# Design review: an antibody Fv against a Lactococcus phage protein

Target, a phage protein from Lactococcus (possibly a single domain): MTPKQKLLNDIKEGMTNGSVTLSVDIVIPDMPRKETVINHRDNFLVKHDYYEKAYDDSLRLLTNSEIRIASYRIGTNYVEVPE

Starting Fv, numbered sequentially along each chain: VH: DVQLQESGPSLVKPSQTLSLTCSVTGDEFNVMPKSWIRKFPGNRLEYMGYVNLQGKAYYNPSLKSRISITRDTSKNQYYLDLNSVTTEDTATYYCANGLGTYWGQGTLVTVSA VL: DIVLTQSPATLSVTPGNSVSLSCRASQSVGNYLHWYQQKSHESPRLLIKAASTRASGIPSRFSGSGSGTDFTLSINSVETEDFGMYFCQQTYSDYVTFGGGTKLEIK

Predicted complex (target, then binder):
Amino acid sequence: MTPKQKLLNDIKEGMTNGSVTLSVDIVIPDMPRKETVINHRDNFLVKHDYYEKAYDDSLRLLTNSEIRIASYRIGTNYVEVPE
Amino acid sequence: DVQLQESGPSLVKPSQTLSLTCSVTGDEFNVMPKSWIRKFPGNRLEYMGYVNLQGKAYYNPSLKSRISITRDTSKNQYYLDLNSVTTEDTATYYCANGLGTYWGQGTLVTVSA
Amino acid sequence: DIVLTQSPATLSVTPGNSVSLSCRASQSVGNYLHWYQQKSHESPRLLIKAASTRASGIPSRFSGSGSGTDFTLSINSVETEDFGMYFCQQTYSDYVTFGGGTKLEIK
């Protein structure tokens, strides 16, 4: 299962198991600190569809592969994404 | 491709607020910080500030009392407001994607009575 | 604030010769030091990111070196299109700063 497939599946599971927040940590190469983007469950479907369109199977941005999702948390489930 | 375009007035009177808009095209609006930078006569660059992916802004301390950088993600636009301008604010203003990765073409703003 | 000091302020060179431009930071910025070129009537463009990595489309005659506080931009065999302003920038701090610039001009 690719990192992208796992993220998309985890968001879908979060919709059904009552998870409240999705927190995504993004590496931007010209910054020393990761950027964290937090979404509440009302946005889970929108973010699912966005990640499906905008990222490759390794969770690197299609328009700039130096930008990647390094980790995410949904509910109590924390996942590190391999480089 | 990411494209950035500044828009707003070219002439502002002292004591007024300078308001500029940056329109971003391409699919990178919500995946990179968005910056404002200005170039003074005499070729000095000043980084004015940026807004991050969560919408938090970071400002040059010398401008902090009179600068505001905001965004509207539904319009793919972000904005500069600079209050209480003086002739020393005459500069070419650039919007930039990331912390300076891609730049707009710039807009000259003259502050004059 | 992290102050970036560029030297020399002006560098006159005959095309074909090589030059080095200096940027010194008032405190360590690791490798979060970037170089930009701005020609007359153009927007700045990124040359070197993270001290030593050429940006896409930048000719190999441009190279960057250094880390921490002392950084160098080198241009081998300067061409006529290279004349203009060169700026360093640090992004180590959330309070991003630029150096004062070096003007590269024809001798």
């Amino acid at each position: 299962m690719t990192p992208k497939q796992k993220l998309l599946n985890d968001i879908k599971e979060g919709m059904t198991n009552g998870s409240v927040t999705l927190s995504v940590d993004i590496v931007i190469p010209d910054m020393p600190r990761k950027e964290t983007v937090i979404n509440h469950r009302d946005n889970f479907l929108v973010k699912h569809d966005y990640y499906e369109k905008a990222y490759d199977d390794s969770l690197r941005l299609l328009t700039n592969s130096e930008i990647r999702i390094a980790s995410y948390r949904i509910g109590t489930n924390y996942v590190e994404v391999p480089e | 491709d990411v494209q950035l375009q500044e828009s707003g007035p070219s002439l502002v009177k002292p004591s007024q607020t300078l308001s500029l808009t940056c329109s971003v095209t391409g699919d990178e609006f919500n995946v990179m910080p968005k910056s404002w930078i200005r170039k003074f006569p005499g070729n000095r660059l000043e980084y004015m500030g940026y807004v991050n992916l969560q919408g938090k802004a970071y400002y040059n301390p010398s401008l902090k009392s009179r600068i505001s950088i905001t965004r509207d993600t539904s319009k793919n636009q972000y904005y500069l407001d600079l209050n209480s301008v003086t002739t020393e604010d005459t500069a070419t203003y650039y919007c930039a994607n990331g912390l300076g990765t891609y730049w707009g073409q710039g807009t000259l703003v003259t502050v004059s009575a | 604030d992290i102050v970036l000091t560029q030297s020399p302020a002006t560098l006159s060179v005959t095309p074909g010769n090589s030059v080095s431009l200096s940027c010194r930071a008032s405190q360590s910025v690791g490798n979060y030091l970037h170089w930009y070129q701005q020609k007359s009537h153009e927007s700045p463009r990124l040359l070197i990111k993270a001290a030593s990595t050429r940006a896409s489309g930048i000719p190999s005659r441009f190279s960057g070196s250094g880390s921490g506080t002392d950084f160098t931009l080198s241009i081998n065999s300067v061409e006529t299109e290279d004349f203009g302003m060169y700026f360093c920038q640090q992004t180590y701090s959330d309070y991003v700063t630029f150096g004062g610039g070096t003007k590269l001009e024809i001798k």

All structures and binding outcomes here came from scored predictions of the complex, not from measurements.

## 1. VH Y50→F / VL T91→S

The variant VH Y50→F / VL T91→S was inferior by the score to the starting design, which remained the reference. VL T91 had hydrogen-bonded to the backbone of target D30, while VH Y50 only grazed target M31. The variant could not be placed reliably, leaving it unclear whether the lost tyrosine hydroxyl or threonine methyl mattered.

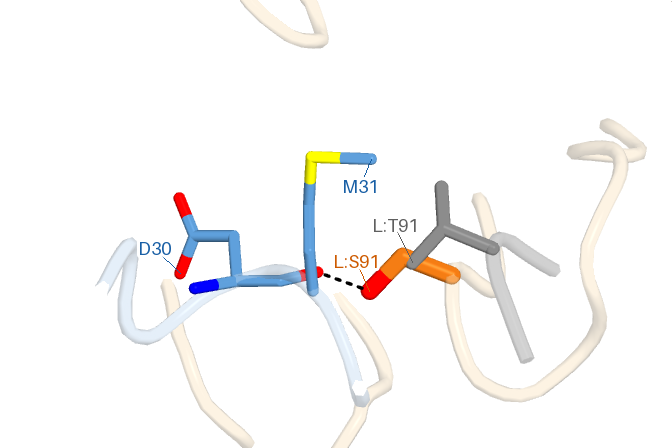
VL T91→S beside target D30 and M31, with the old side chain gray, the new one orange and target residues blue. The close-ups each come from a single predicted structure, whose polar contacts are dashed; the description keeps to bonds found in a majority of the models.

## 2. VL Y32→N / S93→E

VL Y32→N / S93→E was predicted to destabilize the complex and was dropped. VL Y32 had lain against target D30, M31 and P32, whereas VL S93 hardly reached target R33. No dependable binding geometry emerged, but losing the broad aromatic surface was a plausible cause.

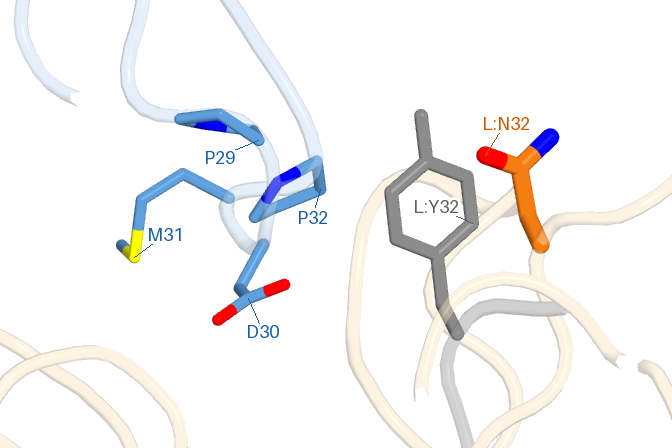
VL Y32→N with target P29, D30, M31 and P32.

## 3. VH V31→Y

The predicted effect of VH V31→Y was negative, so valine stayed. It had made a hydrophobic contact with target L61. Tyrosine may have been too bulky there, although the variant's model was too uncertain to show a clash.

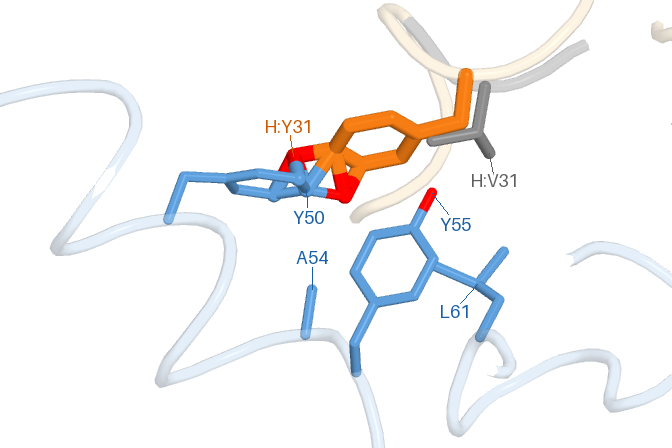
VH V31→Y near target Y50, A54, Y55 and L61.

## 4. VL D94→S

VL D94→S left the score essentially unchanged and was not adopted. A salt bridge to target R33 gave way to a marginal contact. Elsewhere, VH N52 gained a hydrogen bond to target E35, and VL K49 met target D30. Either the bridge contributed little or these gains offset its loss.

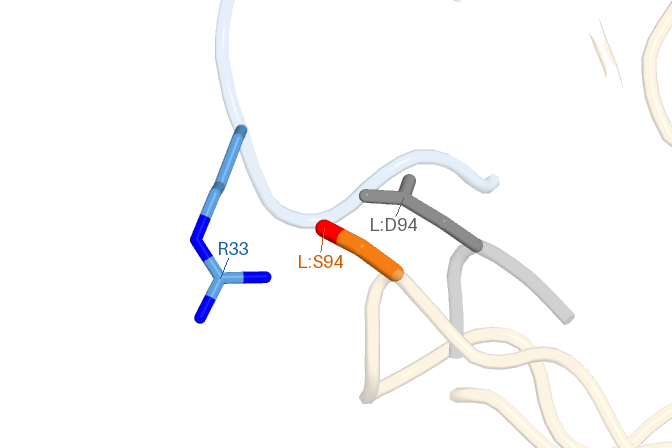
VL D94→S beside target R33.

## 5. VH P33→G / VL Y32→R

With VH P33→G / VL Y32→R, the Fv was expected to be a weaker binder, and the reference stood. VH P33 had rested against target I28 and M31, and VL Y32 against the target's D30–P32 stretch. The new contacts could not be established. Glycine could have loosened CDR-H1, and flexible arginine may have been a poor substitute for a ring.

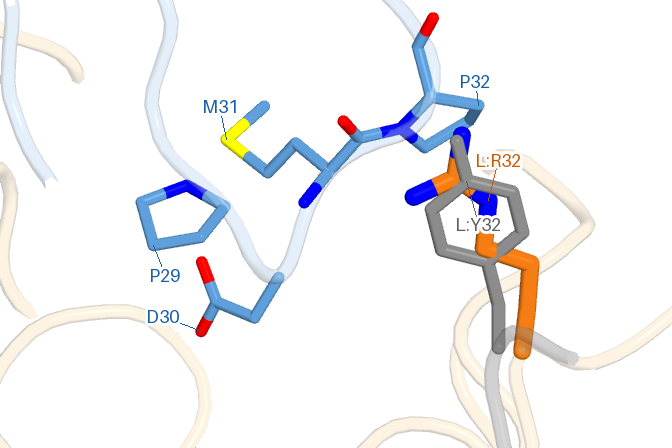
VL Y32→R, overlaid on the reference pose, with target P29 through P32.

## 6. VH P33→G / VL Y32→T

VH P33→G / VL Y32→T was inferior by the score and was discarded. The same proline and tyrosine contacts were at stake, and again no trustworthy complex resulted. Threonine was probably too short to cover the target loop, but the shared glycine replacement could also have explained both this result and the previous one.

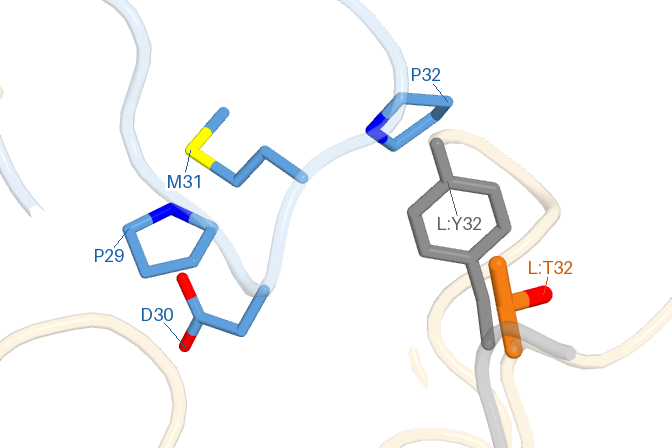
VL Y32→T, superimposed on the reference pose, with target P29 through P32.

## 7. VH L99→H

VH L99→H was predicted to stabilize the complex, and this variant became the reference. Like leucine, histidine at this CDR-H3 position contacted target M31. The VH L53 backbone gained a hydrogen bond to target E35 and VL Y92 settled against target P32, while VH P33 lost contact with target M31. A flat ring may have suited the methionine better and subtly reseated the Fv.

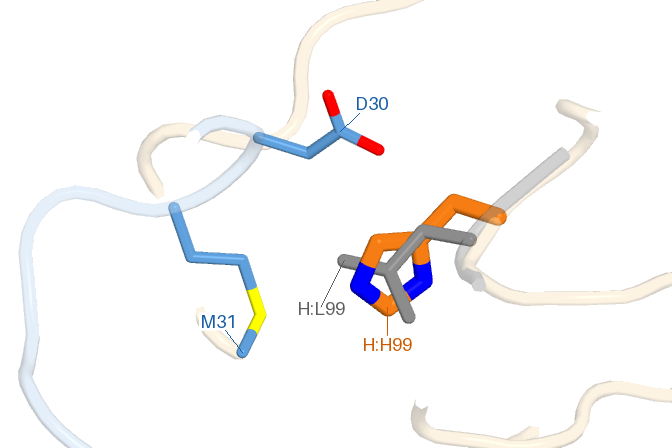
VH L99→H beside target D30 and M31.

## 8. VH E28→P / T101→R

VH E28→P / T101→R was superior by the score, and both replacements were carried forward. VH T101 had scarcely reached target D30; arginine formed salt bridges with target D30 and E66 and lay against target P29. Its length and positive charge suited that acidic patch.

VH E28, initially hydrogen-bonded to target T63, had no stable contact in the reference, and proline only brushed that threonine. However, neighboring VH F29 gained packing against target Y50, A54 and L61, perhaps because proline stiffened CDR-H1. The contributions of the two replacements were not separated.

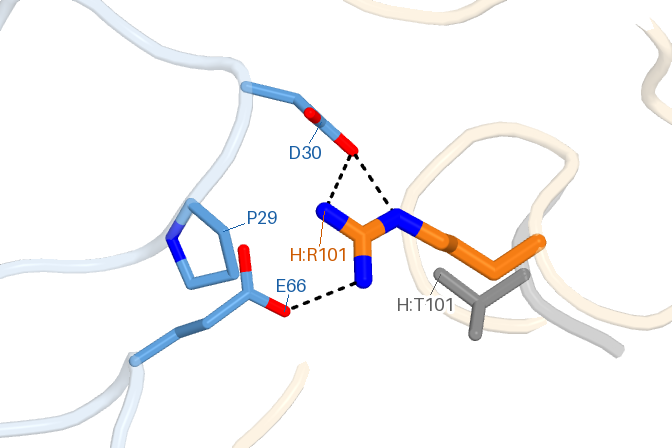
VH T101→R with target P29, D30 and E66.

## 9. VH K56→R / VL Y92→D

For VH K56→R / VL Y92→D the predicted effect was negative, and neither was kept. VH position 56 made no lasting target contact with either side chain. Aspartate at VL 92 preserved the backbone hydrogen bond to target R33 but lost the ring's packing against target P32. VH F29 also parted from target L61, and VH Y50 from target M31. Reduced nonpolar contact may have outweighed a new contact between VL K49 and target D30.

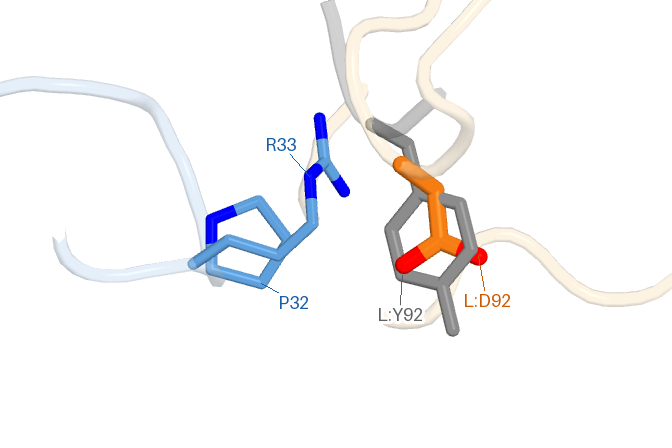
VL Y92→D beside target P32 and R33.

## 10. VH H99→Y

VH H99→Y had a roughly neutral predicted effect, so the reference kept histidine. Tyrosine maintained the contact with target M31, suggesting room for a larger ring. Packing was lost between VH M32 and target P29, VH Y50 and target M31, and VL Y92 and target P32. The contacts did not explain why these losses cost so little.

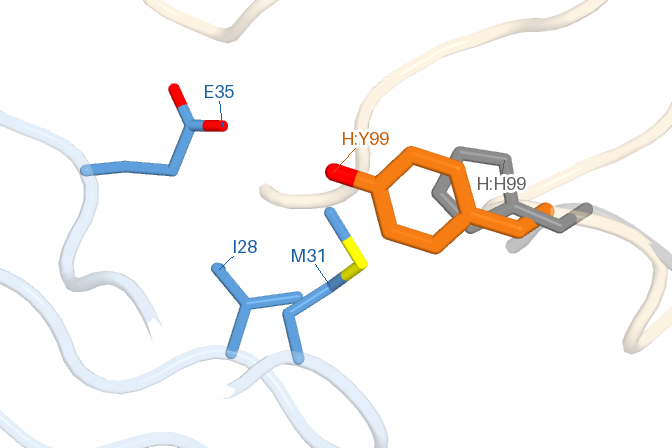
VH H99→Y among target I28, M31 and E35.

## 11. VH F29→Y / G98→V

VH F29→Y / G98→V was expected to give a weaker binder and was set aside. VH F29 had nestled among target Y50, A54, L61 and T63, with a backbone hydrogen bond to target Y50. Tyrosine lacked that bond and touched only target Y50 and K53, so its hydroxyl may have fitted poorly in this largely nonpolar site. VH G98 had skimmed target D30, whereas valine reached target M31. Meanwhile, VH Y50 lost contact with target M31, and VL Y92 with target P32. Either replacement could have been responsible.

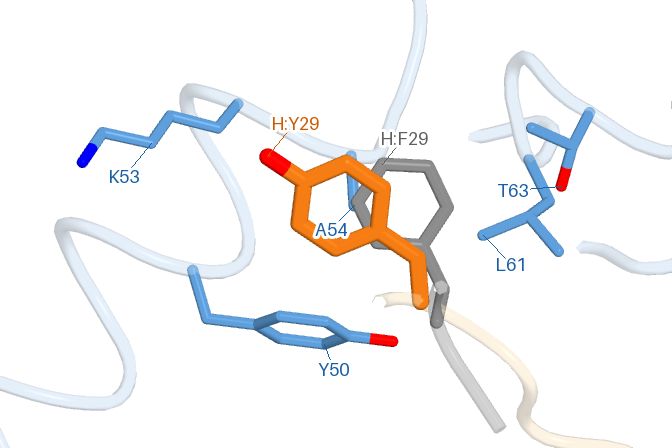
VH F29→Y with target Y50, K53, A54, L61 and T63.

## 12. VH Y50→D / VL Y32→L

VH Y50→D / VL Y32→L was far inferior by the score, leaving the reference in place. Both tyrosines had contacted target M31, and VL Y32 had also covered target D30 and P32. The variant had no reliable placement. Stripping both rings from the methionine while adding negative charge near an acidic loop was a likely explanation.

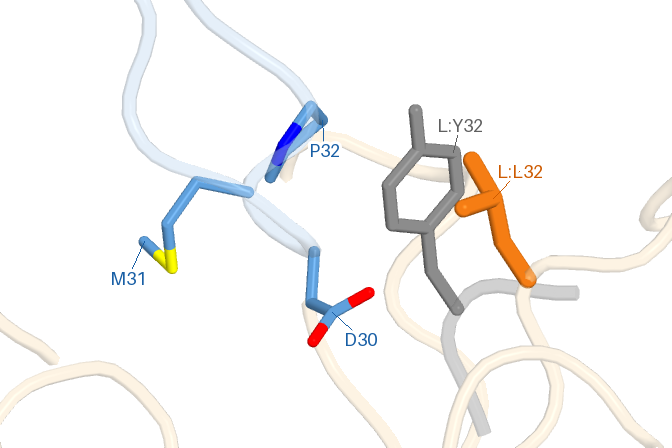
VL Y32→L beside target D30, M31 and P32.

## 13. VH L53→Y / VL K49→F

VH L53→Y / VL K49→F was predicted to destabilize the complex greatly and was rejected. VH L53 had fitted against target I28 and E35, with a backbone hydrogen bond to the latter, and framework residue VL K49 had formed a salt bridge with target E66. Phenylalanine could not supply that charge, and tyrosine may have crowded the leucine site. The model was too uncertain to distinguish these effects.

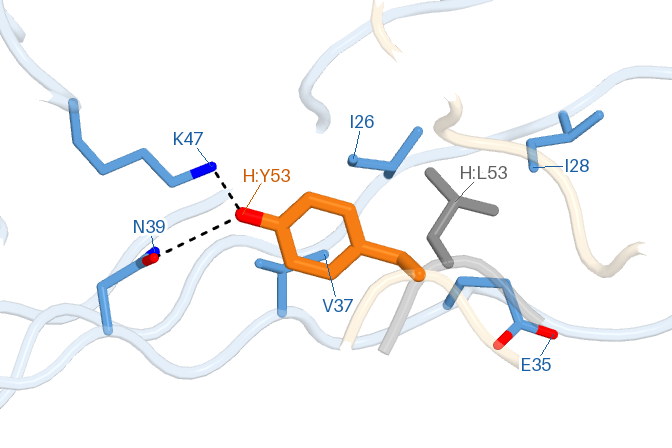
VH L53→Y amid target residues including I26, I28, E35 and V37.

## 14. VH H99→F / VL L33→F

The variant VH H99→F / VL L33→F was expected to be a stronger binder and became the reference. VH F99 contacted target D30 as well as M31, histidine's partner. New hydrogen bonds joined VH N52 to target E35 and VH Q54 to the backbone of target T36, although VH V31 left target L61 and VH Y50 left target M31. A ring without polar atoms may have fitted best at VH 99. VL position 33 had no consistent target contact before or after, but could have helped by reshaping CDR-L1.

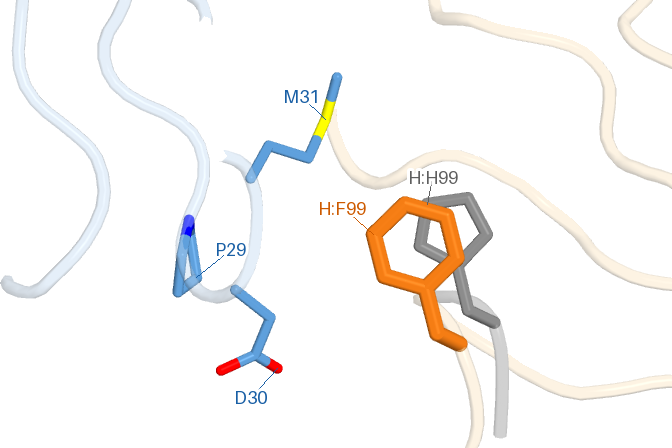
VH H99→F with target P29, D30 and M31.

## 15. VH N52→Q / R101→K

The predicted effect of VH N52→Q / R101→K was negative, and the reference was retained. Glutamine still touched target E35 but lost asparagine's hydrogen bond. Lysine gave up the salt bridges to target D30 and E66, merely grazing target N64 and E66. The hydrogen bonds from VH F29 to target Y50 and VH Q54 to target T36 also disappeared, as did VH L53's packing against target E35, while VH V31 regained target L61. Preserving polarity and charge was apparently insufficient without the original geometry.

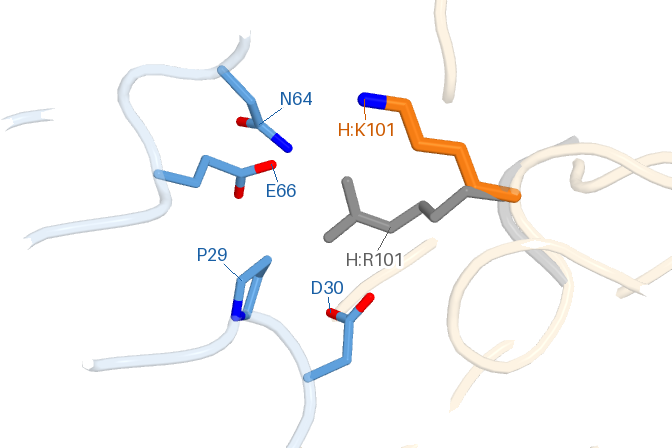
VH R101→K near target P29, D30, N64 and E66.

## Final design

Variant 14 was the best overall and far superior to the start by the score. It carried VH E28→P / L99→F / T101→R and VL L33→F.

Final sequence: VH: DVQLQESGPSLVKPSQTLSLTCSVTGDPFNVMPKSWIRKFPGNRLEYMGYVNLQGKAYYNPSLKSRISITRDTSKNQYYLDLNSVTTEDTATYYCANGFGRYWGQGTLVTVSA VL: DIVLTQSPATLSVTPGNSVSLSCRASQSVGNYFHWYQQKSHESPRLLIKAASTRASGIPSRFSGSGSGTDFTLSINSVETEDFGMYFCQQTYSDYVTFGGGTKLEIK

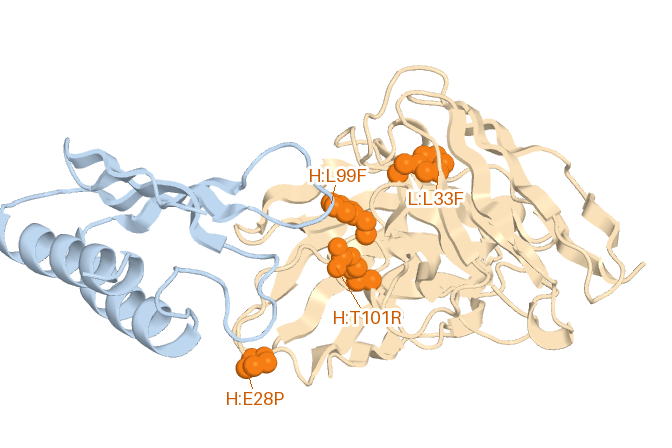
The final complex, with the target pale blue, the Fv pale orange and side chains differing from the start as orange spheres.

## What the predictions favored

The modelled interface centered on the target's I28–R33 loop. The predictions favored rings around target D30, M31 and P32, supplied by VH F99, VL Y32 and VL Y92, with VL T91 hydrogen-bonding to the loop's backbone. Acidic target D30 and E66 were best matched by arginine at VH 101, supported by VL K49.

On one flank, VH F29 covered the target patch of Y50, A54 and L61, with compact VH V31 nearby. On the other, VH P33 and L53 provided nonpolar contact with target I28, while the amides of VH N52 and Q54 hydrogen-bonded along the target's E35–I38 strand. The VL D94 salt bridge appeared dispensable.

The predictions disfavored tyrosine at VH 31. With less certainty, because the replacements came in pairs, they also argued against removing the VL 32 or VL 92 rings, placing tyrosine at VH 29 or VH 53, neutralizing VL K49, and making even conservative swaps at VH N52, VH R101 or VL T91.